The target was a 4-oxalocrotonate tautomerase-like domain-containing protein. Its site consisted of a β-strand, a neighbouring helix and the adjoining loops.

Target sequence: MDWGHPGEPTGTRGGRRAQRPPLATESRSTDMPIVTVQQGPRSVELKRELVKQITDAFVDAYRIPAETVQVWIQEFPADSWGAAGKLTADK

Starting minibinder, 66 residues: SSQLSMAPLKVSPSGKKTLFEILDEDGKVVLYMVFKQKGNKVKKLYHGADKEEAEAAFAAAEEDDD

Modelled complex:
């Protein structure tokens, strides 16, 4: 008794769901990316450059429109984050 | 989910070169970037999906004397 499915040629004939490159199955995380950067306060000049460079990288690497890429910068002054049970401002 | 986070993977001892990874919520890297920083200016030296290429760009980048 053979266990091959000649009746499944369309479903398993590769051309179906799975013939995308493996990286294409991950396109959900890169369809409308929201890239969050958590950092200390920085100049507006540096933040402008960061937003541009991250956006351009996604446009180039994933061939998505720039308007689909968001970069969110969360700045945390020293009195707003801590580690090892100690606020950064108290170090 | 389209929520991604940017995290440093390598930083040179001077702090002037950084290799970043951009991760999805599962911790999978969707992009690597290599930057060289001088003051308030940043130069991108690499972006791509290949970690080994990113590490090579990080290692090969020369830091400015200024």

The structures and outcomes were all computed rather than measured, with the effect of each substitution inferred from how a predicted interface was rated.

At the start, binder Ser2, Leu4 and Met6 formed backbone hydrogen bonds with the target strand at Ile34 and Thr36. The binder's Leu4, Ile22, Val30 and Leu31 gathered around target Phe58, while its Met33, Phe35 and Val42 met other parts of the same helix.

## Mutant 1: positions 22 and 35

With tyrosine in place of Ile22 and lysine in place of Phe35, on its second and third strands, the binder came out far behind in the prediction. Ile22 had touched target Val35 and Phe58, and Phe35 had met target Gln53. The mutant could not be placed reliably, so its contacts offered no explanation. The starting design was kept.

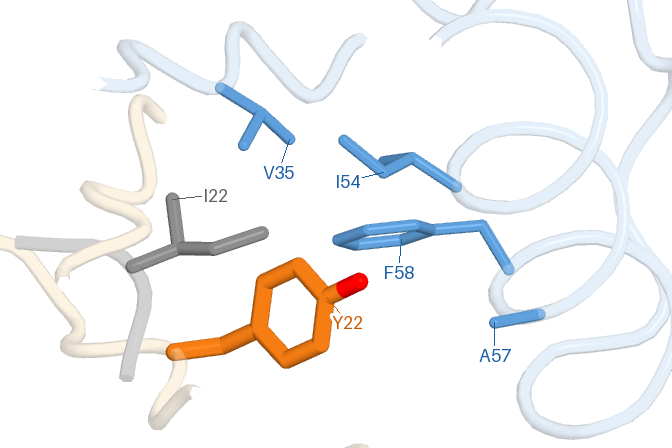
Tyrosine (orange) in place of binder Ile22 (gray), with target Val35, Ile54, Ala57 and Phe58 (blue). These views use one predicted model apiece and draw its polar contacts as dashes; the text counts only contacts that most of the models share.

## Mutant 2: positions 30 and 40

Lysine in place of Val30 and aspartate in place of Asn40 left the prediction about level, and neither was retained. On the third strand, lysine preserved a backbone hydrogen bond to target Tyr62 but lost valine's contact with Phe58, which therefore seemed dispensable. Loop position 40 only grazed target Leu46 in either form.

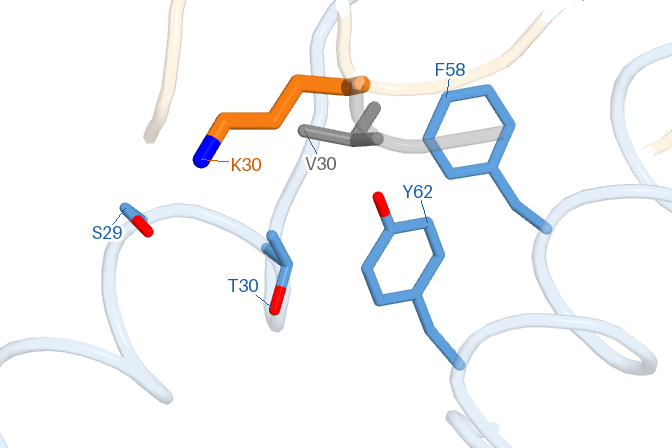
Lysine in place of binder Val30, with target Phe58 and Tyr62.

## Mutant 3: positions 2 and 4

A mutant with isoleucine in place of Ser2 and methionine in place of Leu4 roughly tied with the starting design and was set aside. Ile2, in the N-terminal loop, added contact with target Asp31 and a backbone hydrogen bond with Met32. Methionine, similar to leucine in size and hydrophobicity, met the same target residues: Pro33, Val35 and Phe58.

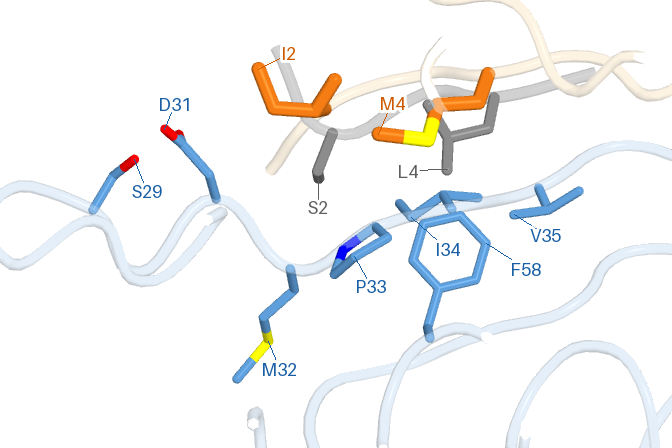
Isoleucine in place of binder Ser2 and methionine in place of Leu4, with target Asp31, Met32, Pro33 and Phe58.

## Mutant 4: positions 2 and 3

Asparagine in place of both Ser2 and Gln3 came out ahead in the prediction, giving a new best design so far. Asn2 kept the backbone pairing with target Ile34, and also rested against target Met32 and hydrogen-bonded to its backbone. A side-chain amide suits exposed loop backbone because it can both donate and accept hydrogen bonds. Position 3 still only brushed target Ile34, so Asn2 was the likelier contributor, although it was not tested alone.

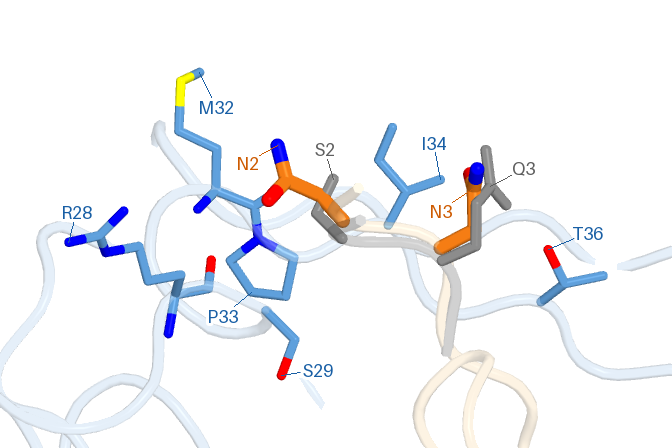
Asparagine in place of binder Ser2 and Gln3, with target Met32, Pro33 and Ile34.

## Mutant 5: positions 2 and 35

Aspartate in place of Asn2, together with tyrosine in place of Phe35, fell far behind and was discarded. Asp2 lost the interactions with target Met32, consistent with a carboxylate's inability to donate a hydrogen bond. Tyr35 touched target Leu50 but, unlike phenylalanine, missed Gln53. Either loss could have mattered, though neither clearly explained so large a drop.

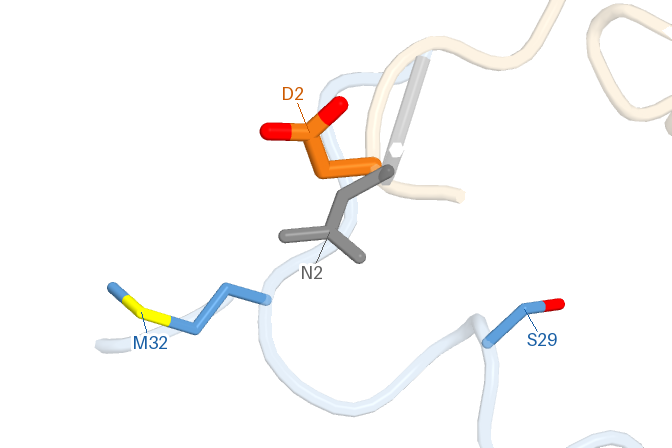
Aspartate in place of binder Asn2, with target Ser29 and Met32 and the earlier binder superimposed on the new pose.

## Mutant 6: positions 4 and 31

The prediction put phenylalanine in place of Leu4, paired with alanine in place of Leu31, ahead of the best design so far. Both were carried forward. On the first strand, Phe4 retained leucine's partners and also reached target Thr30 and Tyr62, setting its ring in a partly aromatic patch. On the third strand, Ala31 gave up contact with target Ala57 and Phe58.

The binder shifted: its Ser1 gained hydrogen bonds to target Ser29 and Thr30, while its Ile22 and Val30 left Phe58. The smaller alanine may have made room for this arrangement, but the two substitutions' contributions could not be separated.

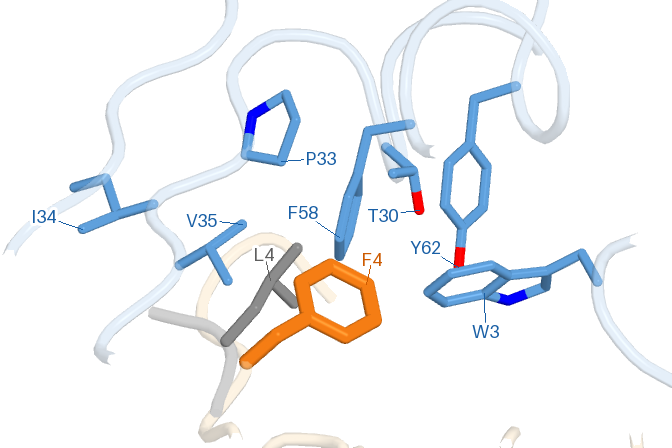
Phenylalanine in place of binder Leu4, with target Thr30, Pro33, Val35, Phe58 and Tyr62.

## Mutant 7: positions 5 and 42

Isoleucine in place of Ser5 and leucine in place of Val42 came out ahead, and this mutant became the best design so far. Ser5 had scarcely reached target Thr36, whereas Ile5 lay against Gln38; its β-branched side chain also suits a strand. On the fourth strand, the longer Leu42 added target Leu50 to existing contacts with Leu46 and Glu49. Fuller packing at either position could have produced the gain.

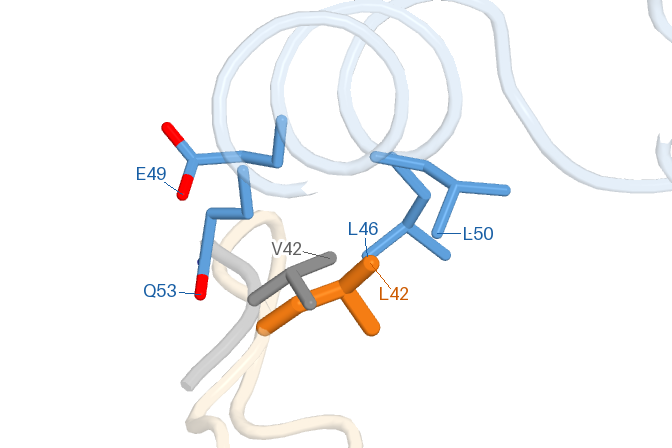
Leucine in place of binder Val42, with target Leu46, Glu49, Leu50 and Gln53.

## Mutant 8: positions 31 and 40

With leucine in place of Ala31 and aspartate in place of Asn40, the binder came out behind in the prediction, and both substitutions were dropped. The restored leucine made only glancing contact with target Phe58 and Ala61. Asp40 gained a hydrogen bond to target Ser43 but brought a negative charge beside Glu45, which neutral asparagine had touched. Repulsion was plausible, since the aspartate tolerated in mutant 2 had shown no such close approach, but bulk at position 31 could also have contributed.

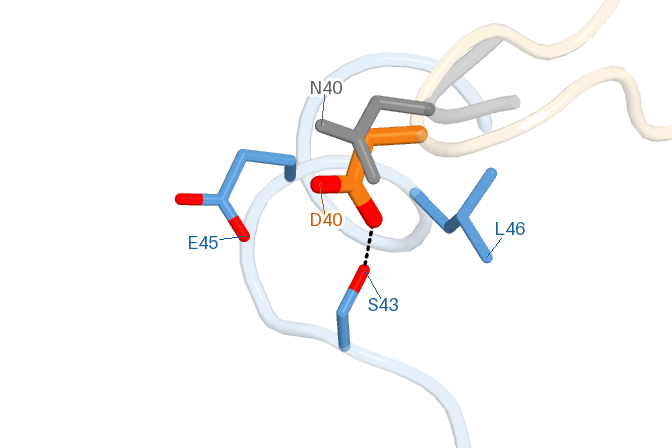
Aspartate in place of binder Asn40, with target Ser43, Glu45 and Leu46.

## Mutant 9: positions 41 and 49

Histidine in place of both Lys41 and Ala49 made little difference to the prediction and was not adopted. On the fourth strand, lysine's salt bridge with target Glu49 became a hydrogen bond. Loop residue His49 touched target Gly4 and hydrogen-bonded to its backbone, where alanine had lacked a steady partner. These changes may have cancelled, or each may have mattered little.

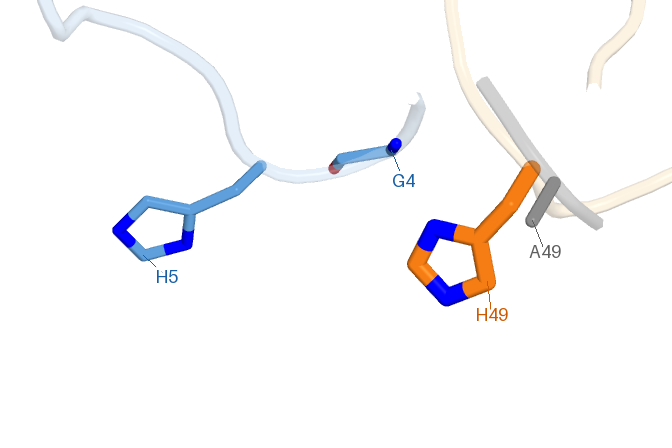
Histidine in place of binder Ala49, with target Gly4 and His5.

## Mutant 10: positions 30 and 35

Tryptophan in place of Val30 and tyrosine in place of Phe35 finished about even with the best design so far, which was kept. Valine had only skimmed target Tyr62; the large indole covered Phe58, Ala61 and Tyr62, and Trp30 hydrogen-bonded to the last. Tyr35 this time retained both target Leu50 and Gln53. Losses elsewhere, including binder Met33's contact with target Ala57, may have offset the added packing.

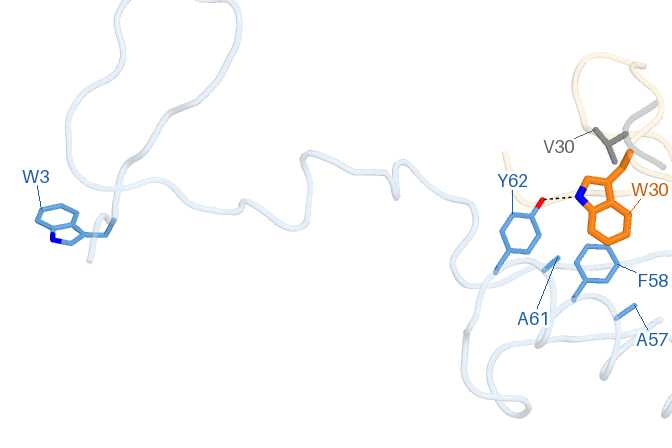
Tryptophan in place of binder Val30, with target Phe58, Ala61 and Tyr62.

## Mutant 11: positions 2 and 6

The mutant carrying aspartate in place of Asn2 and tyrosine in place of Met6 came out far behind and was abandoned. Asp2 lost asparagine's hydrogen bonds to target Asp31 and Met32. Tyr6 kept methionine's contacts with target Val35, Val37 and Ile54 and added Phe58, but binder Phe4 lost touch with target Thr30 and Pro33. A rigid ring between the target's strand and helix may have disturbed the neighbouring packing, although the aspartate could have shared responsibility.

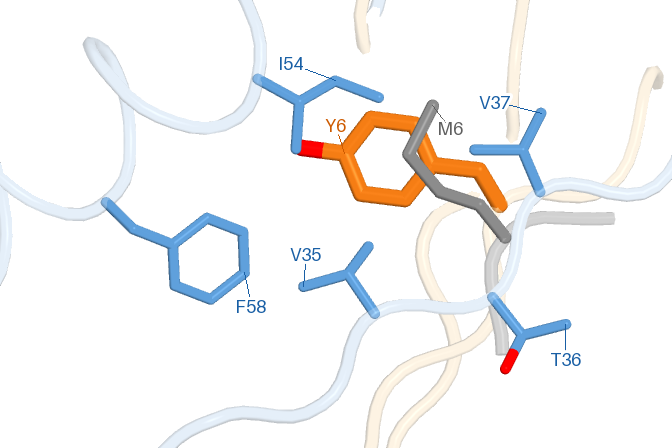
Tyrosine in place of binder Met6, with target Val35, Val37, Ile54 and Phe58.

## Mutant 12: positions 4 and 6

Asparagine in place of Phe4 and phenylalanine in place of Met6 put the binder far behind in the prediction; neither was kept. Backbone pairing survived at both positions, but small, polar Asn4 retained only target Phe58 from the ring's broad patch. Phe6, like tyrosine before it, extended to target Phe58, and binder Ser1 and Asn2 lost hydrogen bonds to the target loop. Reduced hydrophobic cover and crowding at position 6 were both possible causes.

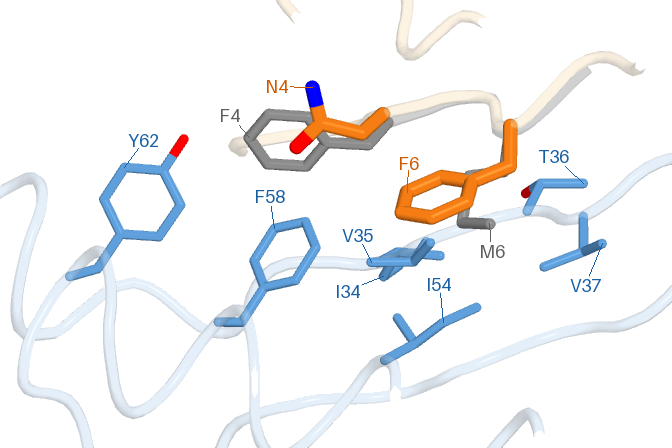
Asparagine in place of binder Phe4 and phenylalanine in place of Met6, with target Val35, Val37, Phe58 and Tyr62.

## Mutant 13: positions 4 and 31

Tryptophan in place of Phe4, with methionine in place of Ala31, came out behind the best design so far and was not retained. Trp4 kept phenylalanine's partners and added packing and a hydrogen bond at target Ser29, while Met31 reached target Tyr62. Binder Asn2, however, exchanged its bonds to target Asp31 for one to the backbone of Arg28. Extra bulk at either position may have forced a less favorable fit against the loop.

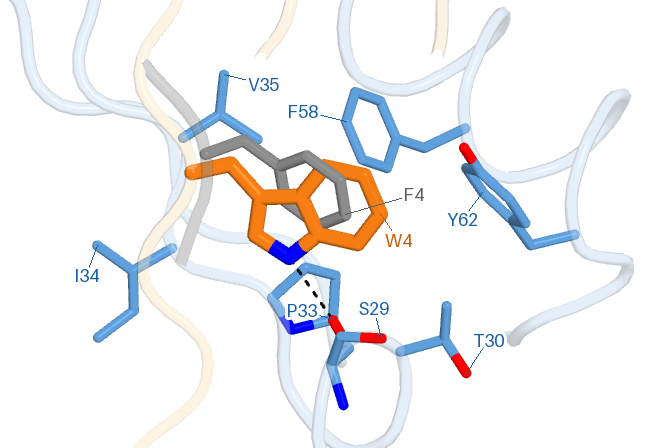
Tryptophan in place of binder Phe4, with target Ser29, Pro33, Phe58 and Tyr62.

## Mutant 14: positions 2 and 35

With aspartate in place of Asn2 and leucine in place of Phe35, the prediction was essentially unchanged, and the best design so far stood. Asp2 lost the loop hydrogen bonds and sat near the like charge of target Asp31, while Leu35 only brushed target Leu50 and Gln53. The contacts did not explain this tolerance, but it argued against blaming aspartate alone for mutants 5 and 11.

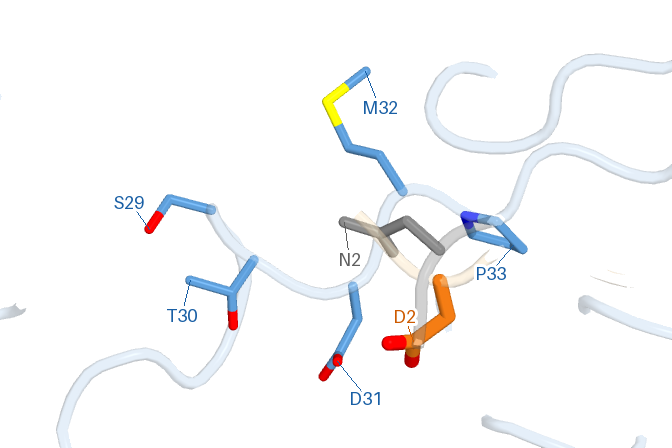
Aspartate in place of binder Asn2, with target Thr30, Asp31 and Met32.

## Mutant 15: positions 6 and 7

Isoleucine in place of Met6 and glutamine in place of Ala7 came out about level and were not carried forward. Ile6 preserved the backbone pairing and the contacts with target Val35, Val37 and Ile54, suggesting that another medium-sized hydrophobic side chain could serve here. Position 7 remained at the fringe of target Gln38.

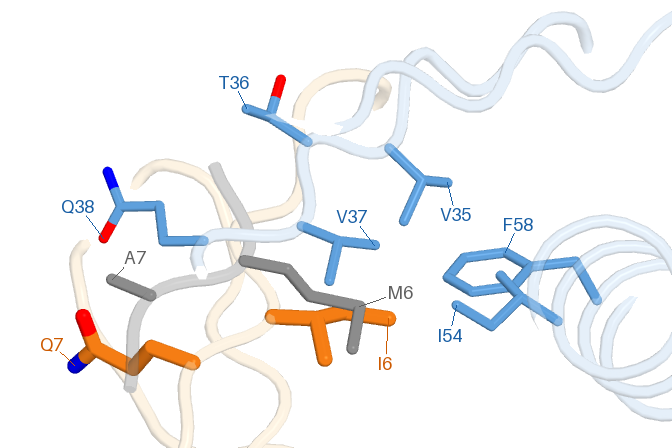
Isoleucine in place of binder Met6 and glutamine in place of Ala7, with target Val35, Val37, Gln38 and Ile54.

## Mutant 16: positions 3 and 47

Tyrosine in place of Asn3 and tryptophan in place of His47 landed far behind in the prediction and were rejected. Asn3 had hardly met the target, but Tyr3 took over Phe4's pairing with target Ile34 and Thr36 and much of its hydrophobic patch. The first strand apparently slipped by one residue, and hydrogen bonds to target Thr30 and Asp31 were lost. On the fourth strand, Trp47 extended histidine's contact with target Ala57 to Phe58 and Ala61. Either ring could have encouraged the shift.

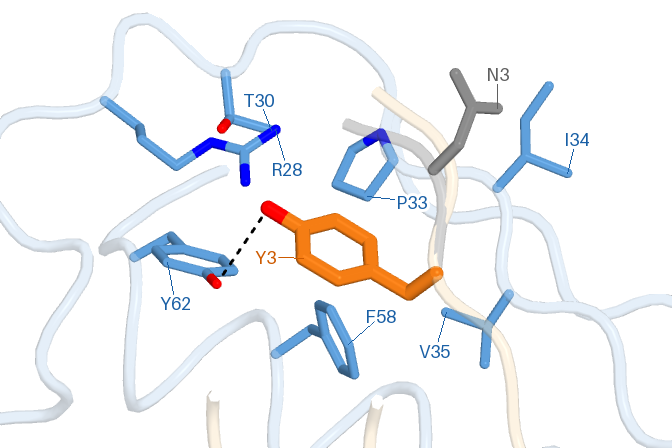
Tyrosine in place of binder Asn3, with target Pro33, Val35, Phe58 and Tyr62.

## What the predictions favored

The best design overall was mutant 7, which came out far ahead of the start and had a confidently predicted interface. It carried Asn2, Asn3, Phe4, Ile5, Ala31 and Leu42.

Final sequence: SNNFIMAPLKVSPSGKKTLFEILDEDGKVVAYMVFKQKGNKLKKLYHGADKEEAEAAFAAAEEDDD

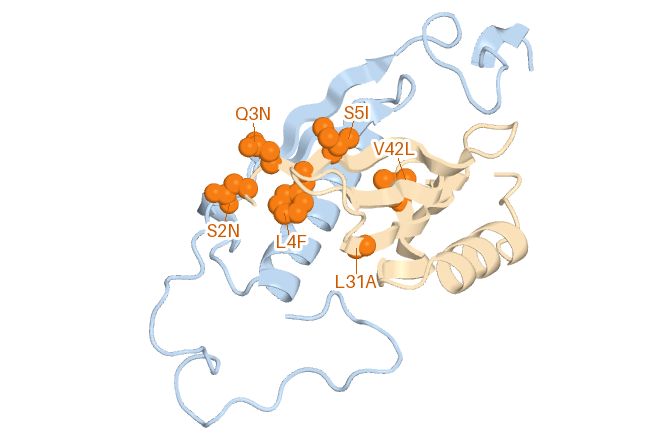
The final complex, with the target pale blue, the binder pale orange and side chains that differ from the start as orange spheres.

The predictions favored a binder whose positions 2, 4 and 6 paired through their backbone with target Ile34, Thr36 and Gln38. Phenylalanine at position 4, accompanied by a small residue at 31, best suited the patch around target Pro33, Val35, Phe58 and Tyr62. Position 6 called for methionine or isoleucine against target Val35, Val37 and Ile54. Asparagine at position 2 engaged the target loop, though it was not indispensable. Isoleucine at 5 and leucine at 42 were favored together, the latter meeting target Leu46 and Leu50, while position 35 could accommodate phenylalanine, tyrosine or leucine in the final background.

Because substitutions came in pairs, the cautions were tentative. The predictions disfavored designs with aromatic rings at position 6 or at both 3 and 47, asparagine or tryptophan at 4, renewed bulk at 31, or a negative charge close to target Glu45. Added contacts alone were a poor guide to predicted binding; the favored design filled the hydrophobic site while keeping its strand in register and its N-terminus against the target loop.